User: A phenylalanine near the target's N-terminus sits ringed by binder side chains. How do changes around it and across the site affect this 66-residue minibinder?

The target, an RCK C-terminal domain-containing protein from Alphaproteobacteria: MNAFTTAMNMIFADRNMAVDALWLAGGVGPGVAVRVIRKSPDEITPFGAGRILSETTRLDARIADLPTPAPGDLIRIGAEDFILQGEPKLDRERLIWSLDTRPA

The starting binder: SREARILARPPLTIRRAIPITKNKIRELKKVFKEAKKKGFKIIADVLEKNIKIYQILVKELEKALQ

The two are predicted to dock like this:
């Protein structure tokens, strides 16, 4: 197991870093348990300064836990549902998906 | 916060967590340097953010022992 895989496994197992979630492919079915890292949304600048409003939430997931993410898939974290939008981005080592989402 | 939940654990758990977390930081920094060298941007970003979180955690744990 290479050093990148070992590091990602350690980070995603740490409850201070990742949270439990369910992945529902196509937004249906019983779902698959996955660990995700939830990134805070960017802070919005004050009104009148050319700000961009965004309700997007970005999530990271291991490819081993989430092999075939697609737009329209649902990620459930507790009582919150997020819909994947756009193409998932895979890192060059093919270990981590970077996922853009919107509230369901 | 998440730091508050960790600090609510028994004092023995806090004392053991400091060297464990420092070792994690050391190992993650090695991997982070390699990820940057190889251009693995997503992995490097995950590592960098989590190293910063661990550094903050170490500081909070050290304060809790005072």
């Amino acid at each position: 197991m290479n050093a990148f895989t070992t590091a990602m496994n350690m980070i995603f197992a740490d409850r201070n870093m990742a949270v439990d979630a369910l992945w529902l492919a196509g937004g249906v079915g019983p779902g698959v348990a996955v660990r995700v890292i939830r990134k805070s949304p960017d802070e919005i600048t004050p009104f009148g300064a050319g700000r961009i409003l965004s309700e997007t939430t970005r999530l990271d997931a291991r490819i081993a836990d989430l092999p075939t993410p697609a737009p329209g898939d649902l990620i459930r974290i507790g009582a919150e549902d997020f819909i994947l939008q756009g193409e998932p981005k895979l890192d060059r080592e093919r270990l981590i998906w970077s996922l853009d989402t919107r509230p369901a | 916060s998440r730091e508050a939940r960790i600090l609510a654990r028994p004092p023995l758990t806090i004392r053991r967590a400091i060297p464990i977390t420092k070792n994690k930081i050391r190992e993650l920094k090695k991997v982070f340097k390699e990820a940057k060298k190889k251009g693995f941007k997503i992995i490097a970003d995950v590592l960098e953010k989590n190293i910063k979180i661990y550094q903050i955690l170490v500081k909070e744990l050290e304060k809790a022992l005072q």

Reply: That is target F4, on a helix facing binder helices 2 and 3. Every structure and binding outcome here is computed rather than measured.

User: What does F40->D do in the loop between those binder helices?

Reply: It scores far above the start and becomes the working design. The phenylalanine lay against target F4, R92 and E93. Aspartate leaves F4 and hydrogen-bonds to the backbone of R92 and E93, while binder K38 gains a salt bridge to E93. These bonds apparently outweigh the nearby negative charges of target D91 and E93.

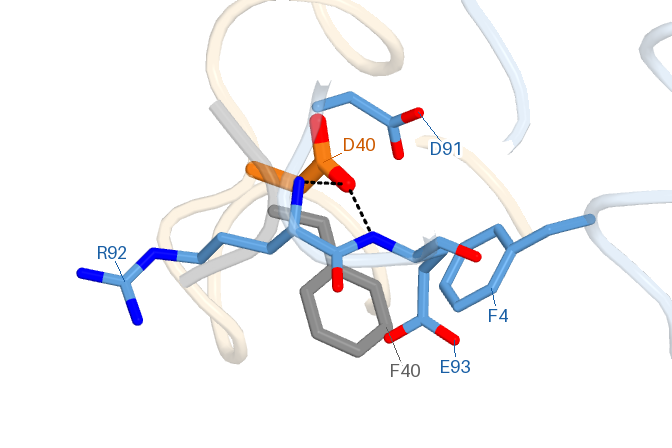
F40->D beside target F4, D91, R92 and E93, with the old side chain gray, the new orange and the target's residues blue. The close-ups each come from a single predicted structure, whose polar contacts are dashed; the discussion ignores those that don't recur across predictions.

User: And D40->Y?

Reply: Predicted affinity is lower, so D40 stays. Tyrosine reaches target F4 and hydrogen-bonds to E93, but gives up aspartate's backbone bonds, which seem to matter more than aromatic packing.

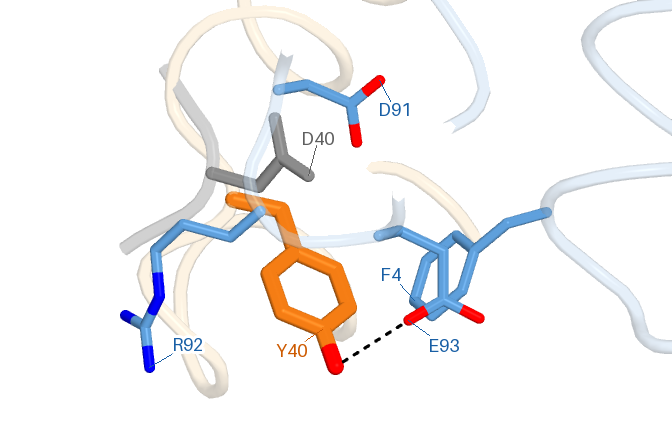
D40->Y with target F4, R92 and E93.

User: What about N50->Y in helix 3?

Reply: It scores below the working design and is dropped. Asparagine touches target I11 and M17; tyrosine meets M8, I11 and I37 and hydrogen-bonds to D60. The binder sits differently, perhaps to accommodate the ring.

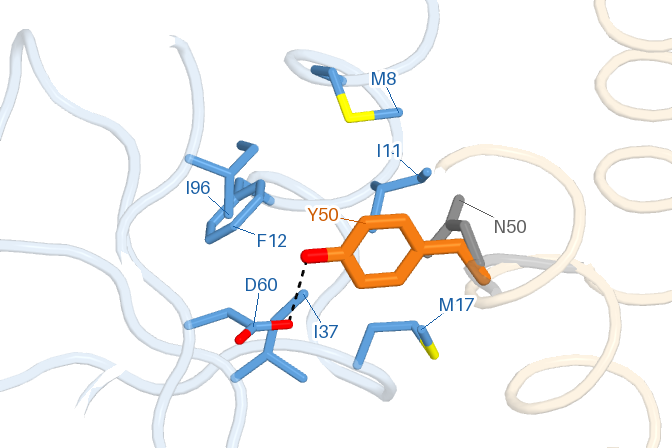
N50->Y near target M8, I11 and D60, with the old binder superposed on the new pose.

User: K38->N/I42->V?

Reply: The pair is predicted to weaken binding greatly and is discarded. Binder K38 touched target F4 and paired with E93, while binder I42 lay against K89, D91, I96 and S98. The variant cannot be placed reliably, and neither shortened side chain can be blamed alone.

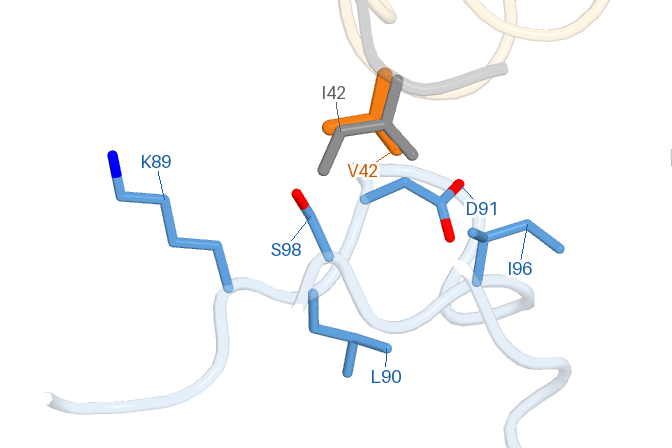
I42->V with target K89, D91, I96 and S98.

User: K49->W/I53->R, both in helix 3?

Reply: Predicted affinity is higher, and both join the working design. Tryptophan trades lysine's contact with target M17 for K39, S40, E43 and I44. Arginine keeps isoleucine's M17 contact, bonds to the N16 backbone and forms a salt bridge with E43. Broader packing, charge pairing or both may be responsible.

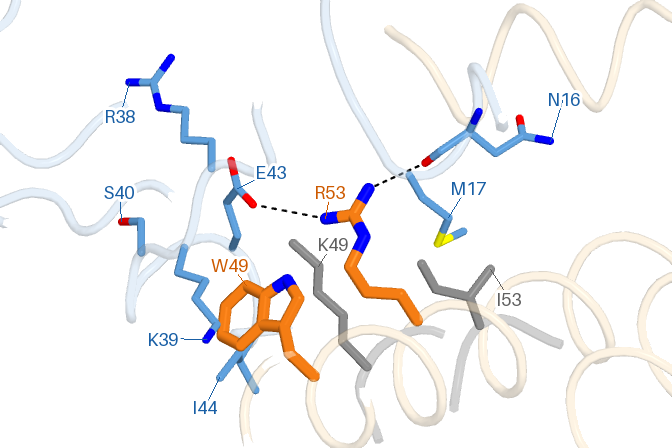
K49->W/I53->R with target N16, M17, K39, E43 and I44.

User: R2->M/Y54->F?

Reply: This variant scores level with the working design, which stands. Binder position 2 exchanges target N16 for a glancing contact with M17. Phenylalanine loses tyrosine's hydrogen bond to target D14 but still rests on D14 and M17, suggesting the hydroxyl is dispensable.

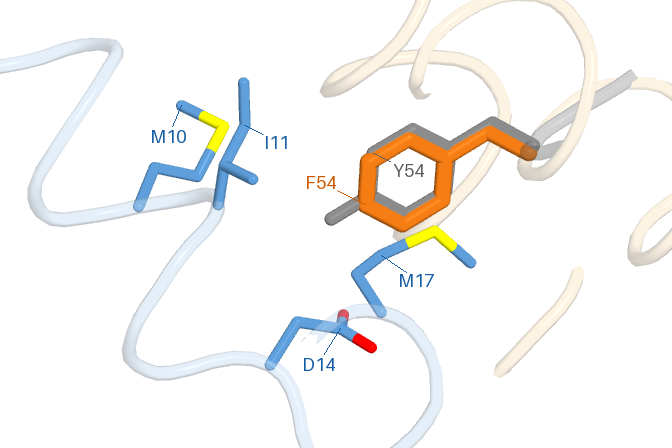
Y54->F beside target D14 and M17.

User: How does E34->Q/V46->I fare?

Reply: Predicted affinity hardly moves, and neither is kept. Glutamine touches target F4 as glutamate did. Isoleucine retains valine's contacts with target M8 and D60 and adds I96, without evident benefit.

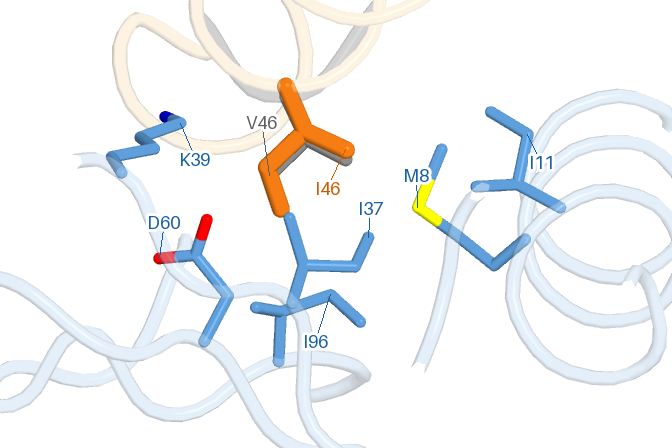
V46->I among target M8, D60 and I96.

User: K38->E, in helix 2?

Reply: It scores about the same, so K38 remains. Both side chains lean on target F4, which suggests that their carbon stems matter more than their charge.

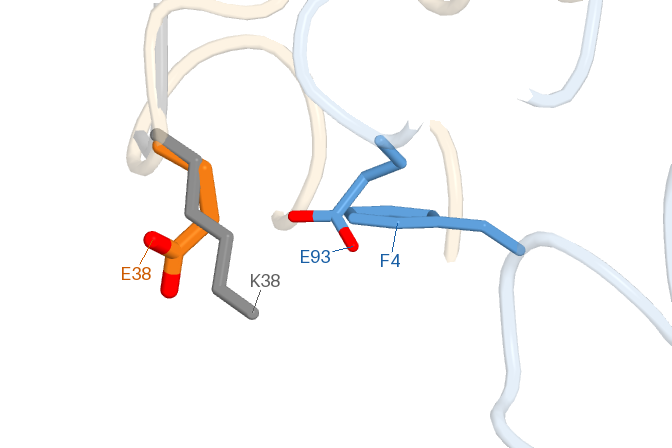
K38->E with target F4 and E93.

User: L57->N, farther along helix 3?

Reply: Predicted binding is essentially unchanged, and leucine stays. It rests on target N16, whereas asparagine only grazes N16 and M17, so this contact probably contributes little.

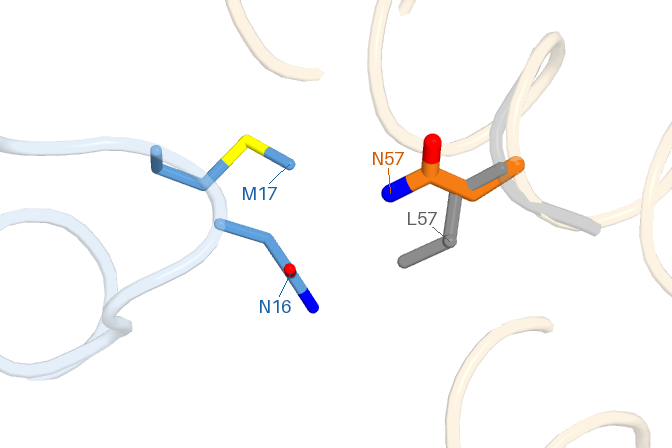
L57->N near target N16 and M17.

User: What happens with Y54->E?

Reply: It is predicted to weaken binding and is left out. Glutamate keeps target M17 but loses both the packing and the hydrogen bond with D14, and binder L28, N50 and R53 shed contacts too. Since phenylalanine is tolerated, the likely cause is the missing ring or repulsion from target D14.

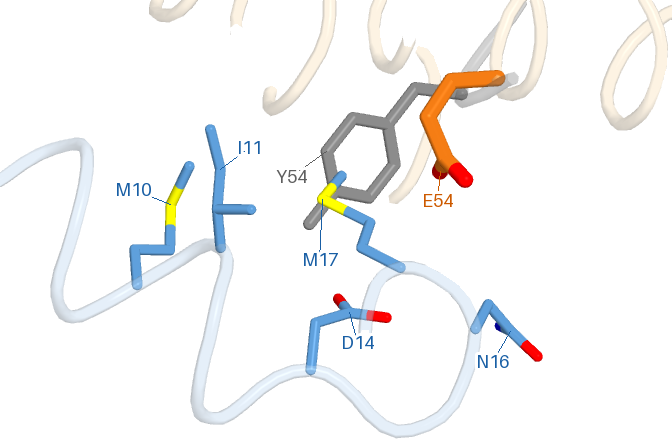
Y54->E with target D14 and M17.

User: And R9->H, in a binder loop?

Reply: The variant ties with the working design and is not adopted. Arginine sits near target R15, another positive charge, while histidine makes no lasting contact. Any repulsion relieved appears minor.

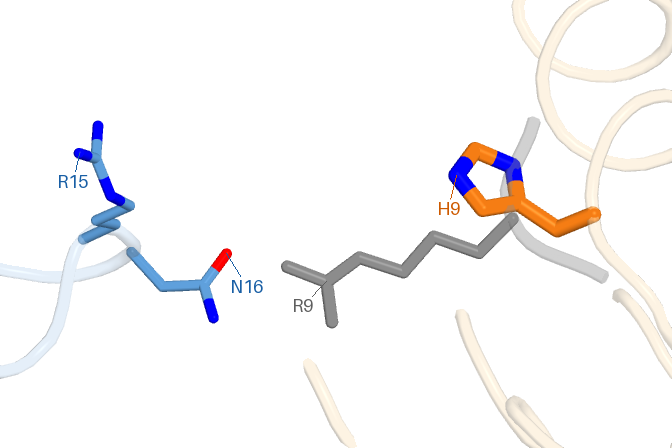
R9->H near target R15 and N16.

User: E3->F/E27->F?

Reply: This scores above the working design and replaces it. Neither glutamate engaged the target consistently. Now binder F3 lies against target N16 and M17, and binder F27, in helix 2, covers target T6, A7 and M10. Burying more nonpolar surface plausibly helps, though the pair does not separate the rings' contributions.

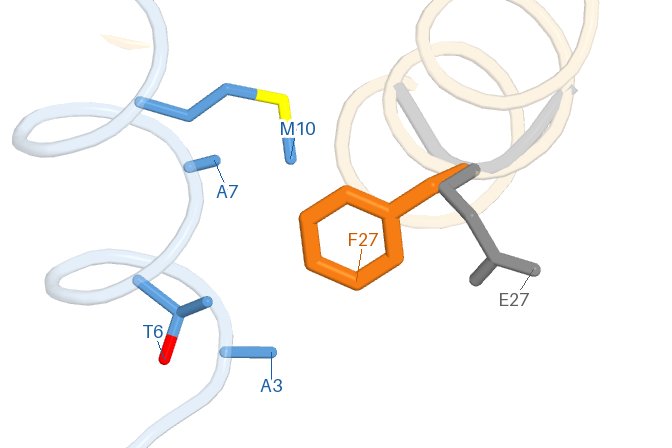
E27->F with target T6, A7 and M10.

User: What about G39->D/W49->Y?

Reply: Predicted affinity holds steady, so neither carries forward. Where glycine only brushed target R92, aspartate forms a salt bridge. Tyrosine keeps target K39, swaps I44 for I37 and bonds to the R38 backbone. The effects may be small or may cancel.

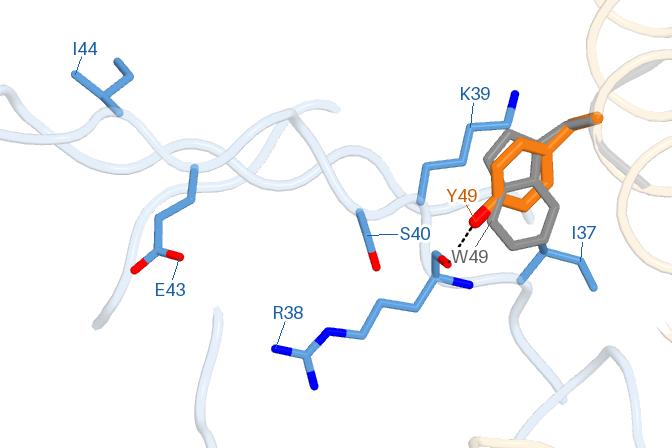
W49->Y beside target I37, R38, K39 and I44.

User: I6->Q/R53->I?

Reply: It scores below the working design and is set aside. Binder position 6, in helix 1, loses only a faint contact with target N16. Isoleucine at 53 keeps target M17 but cannot make arginine's hydrogen bond to the E43 backbone, and binder F3 also loses its packing. Position 53 seems the likelier cause, but is not isolated.

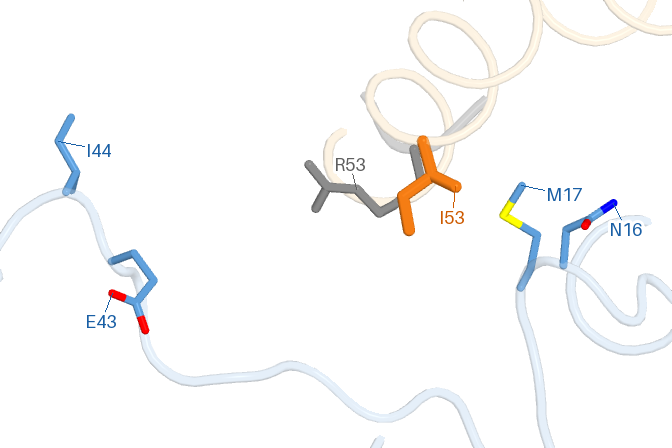
R53->I with target M17 and E43.

User: L47->K, in helix 3?

Reply: Predicted affinity is far lower, so leucine stays. It sits against target M8, while the lysine variant has no dependable placement. Burying a charge against this nonpolar helix face is probably too costly.

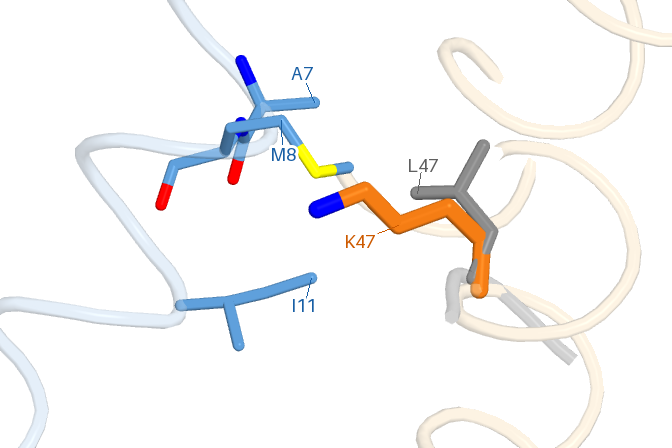
L47->K near target A7, M8 and I11, with the variant superposed on the earlier pose.

User: I6->T/I42->W?

Reply: Together they are predicted to weaken binding, and neither is retained. Threonine turns a faint contact with target N16 into a hydrogen bond. Tryptophan keeps target D91 and S98 but loses K89, L90 and I96, and binder D40 loses its backbone bonds. The bulky ring may push that loop away, although both changes are present.

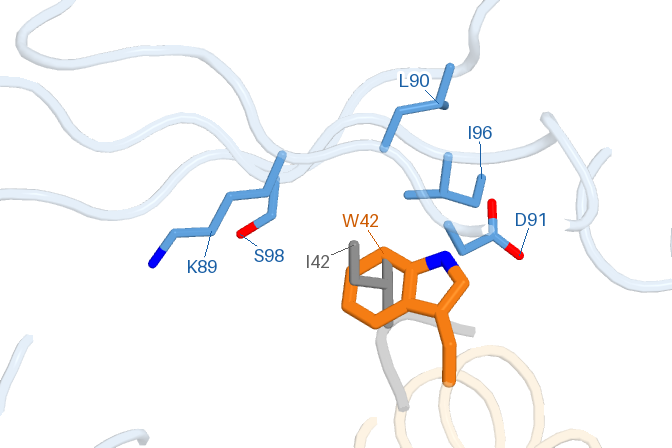
I42->W among target K89, L90, D91, I96 and S98.

User: L28->I/E34->Y, both in helix 2?

Reply: The pair scores on a par with the working design, which is kept. Leucine touches target A7, M10 and I11, isoleucine only I11, and tyrosine preserves glutamate's contact with F4. New contacts from binder helix 3 may compensate.

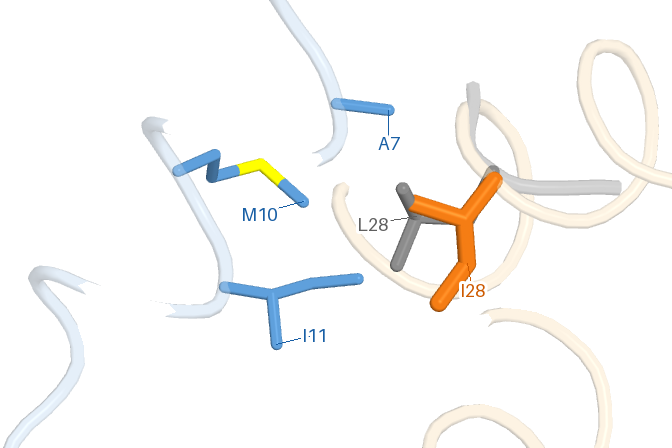
L28->I with target A7, M10 and I11.

User: R2->K/F27->K?

Reply: Little difference in affinity is predicted, and neither is taken up. Binder position 2 loses its bond to the target N16 backbone and its salt bridge with E43. Lysine at 27 merely skims target M10, where the ring covered T6, A7 and M10. The contacts do not explain this tolerance, but binder F27 appears inessential.

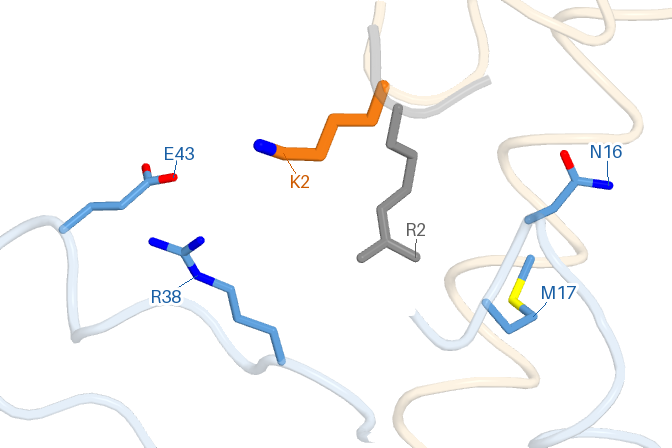
R2->K near target N16 and E43.

User: And L47->F?

Reply: It scores about even, leaving leucine in place. Phenylalanine trades target M8 for F4, A7 and I11, while binder I42 and V46 lose some packing. Set beside lysine, this suggests that being nonpolar matters more here than exact shape.

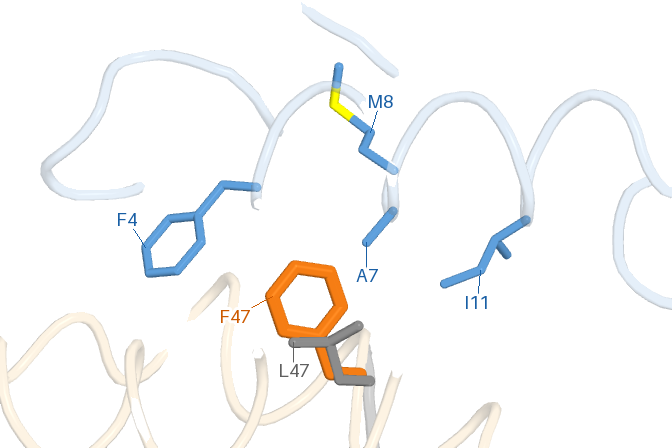
L47->F among target F4, A7, M8 and I11.

User: Which design comes out best overall?

Reply: The one carrying E3->F/E27->F/F40->D/K49->W/I53->R, which scores far above the start and has a confidently predicted interface.

Its sequence: SRFARILARPPLTIRRAIPITKNKIRFLKKVFKEAKKKGDKIIADVLEWNIKRYQILVKELEKALQ

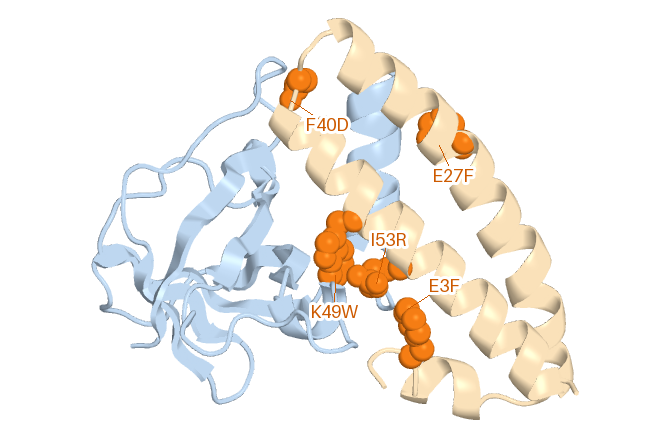
The whole final complex, with the target pale blue, the binder pale orange and side chains differing from the start as orange spheres.

User: What does this target want from a binder?

Reply: The predictions favor a nonpolar center, with binder L28, V31, I43, V46 and L47 covering the target helix around F4, A7, M8 and I11. Position 47 accepts leucine or phenylalanine. On one flank, they favor binder D40 bonding to the backbone of target R92 and E93, with binder I42 fitted alongside. On the other, they favor an aromatic ring at binder 54 against target D14 and M17, and binder W49 with R53 reaching toward target E43 and I44. Binder F3 and F27 help as a pair, though F27 looks replaceable, and positions 2, 9, 34 and 57 tolerate the changes tried.

The predictions argue against lysine at binder 47, glutamate at 54, aromatic rings at 40 and tyrosine at 50. Shrinking or enlarging I42 and removing R53 also look unfavorable, though that evidence comes only from paired changes.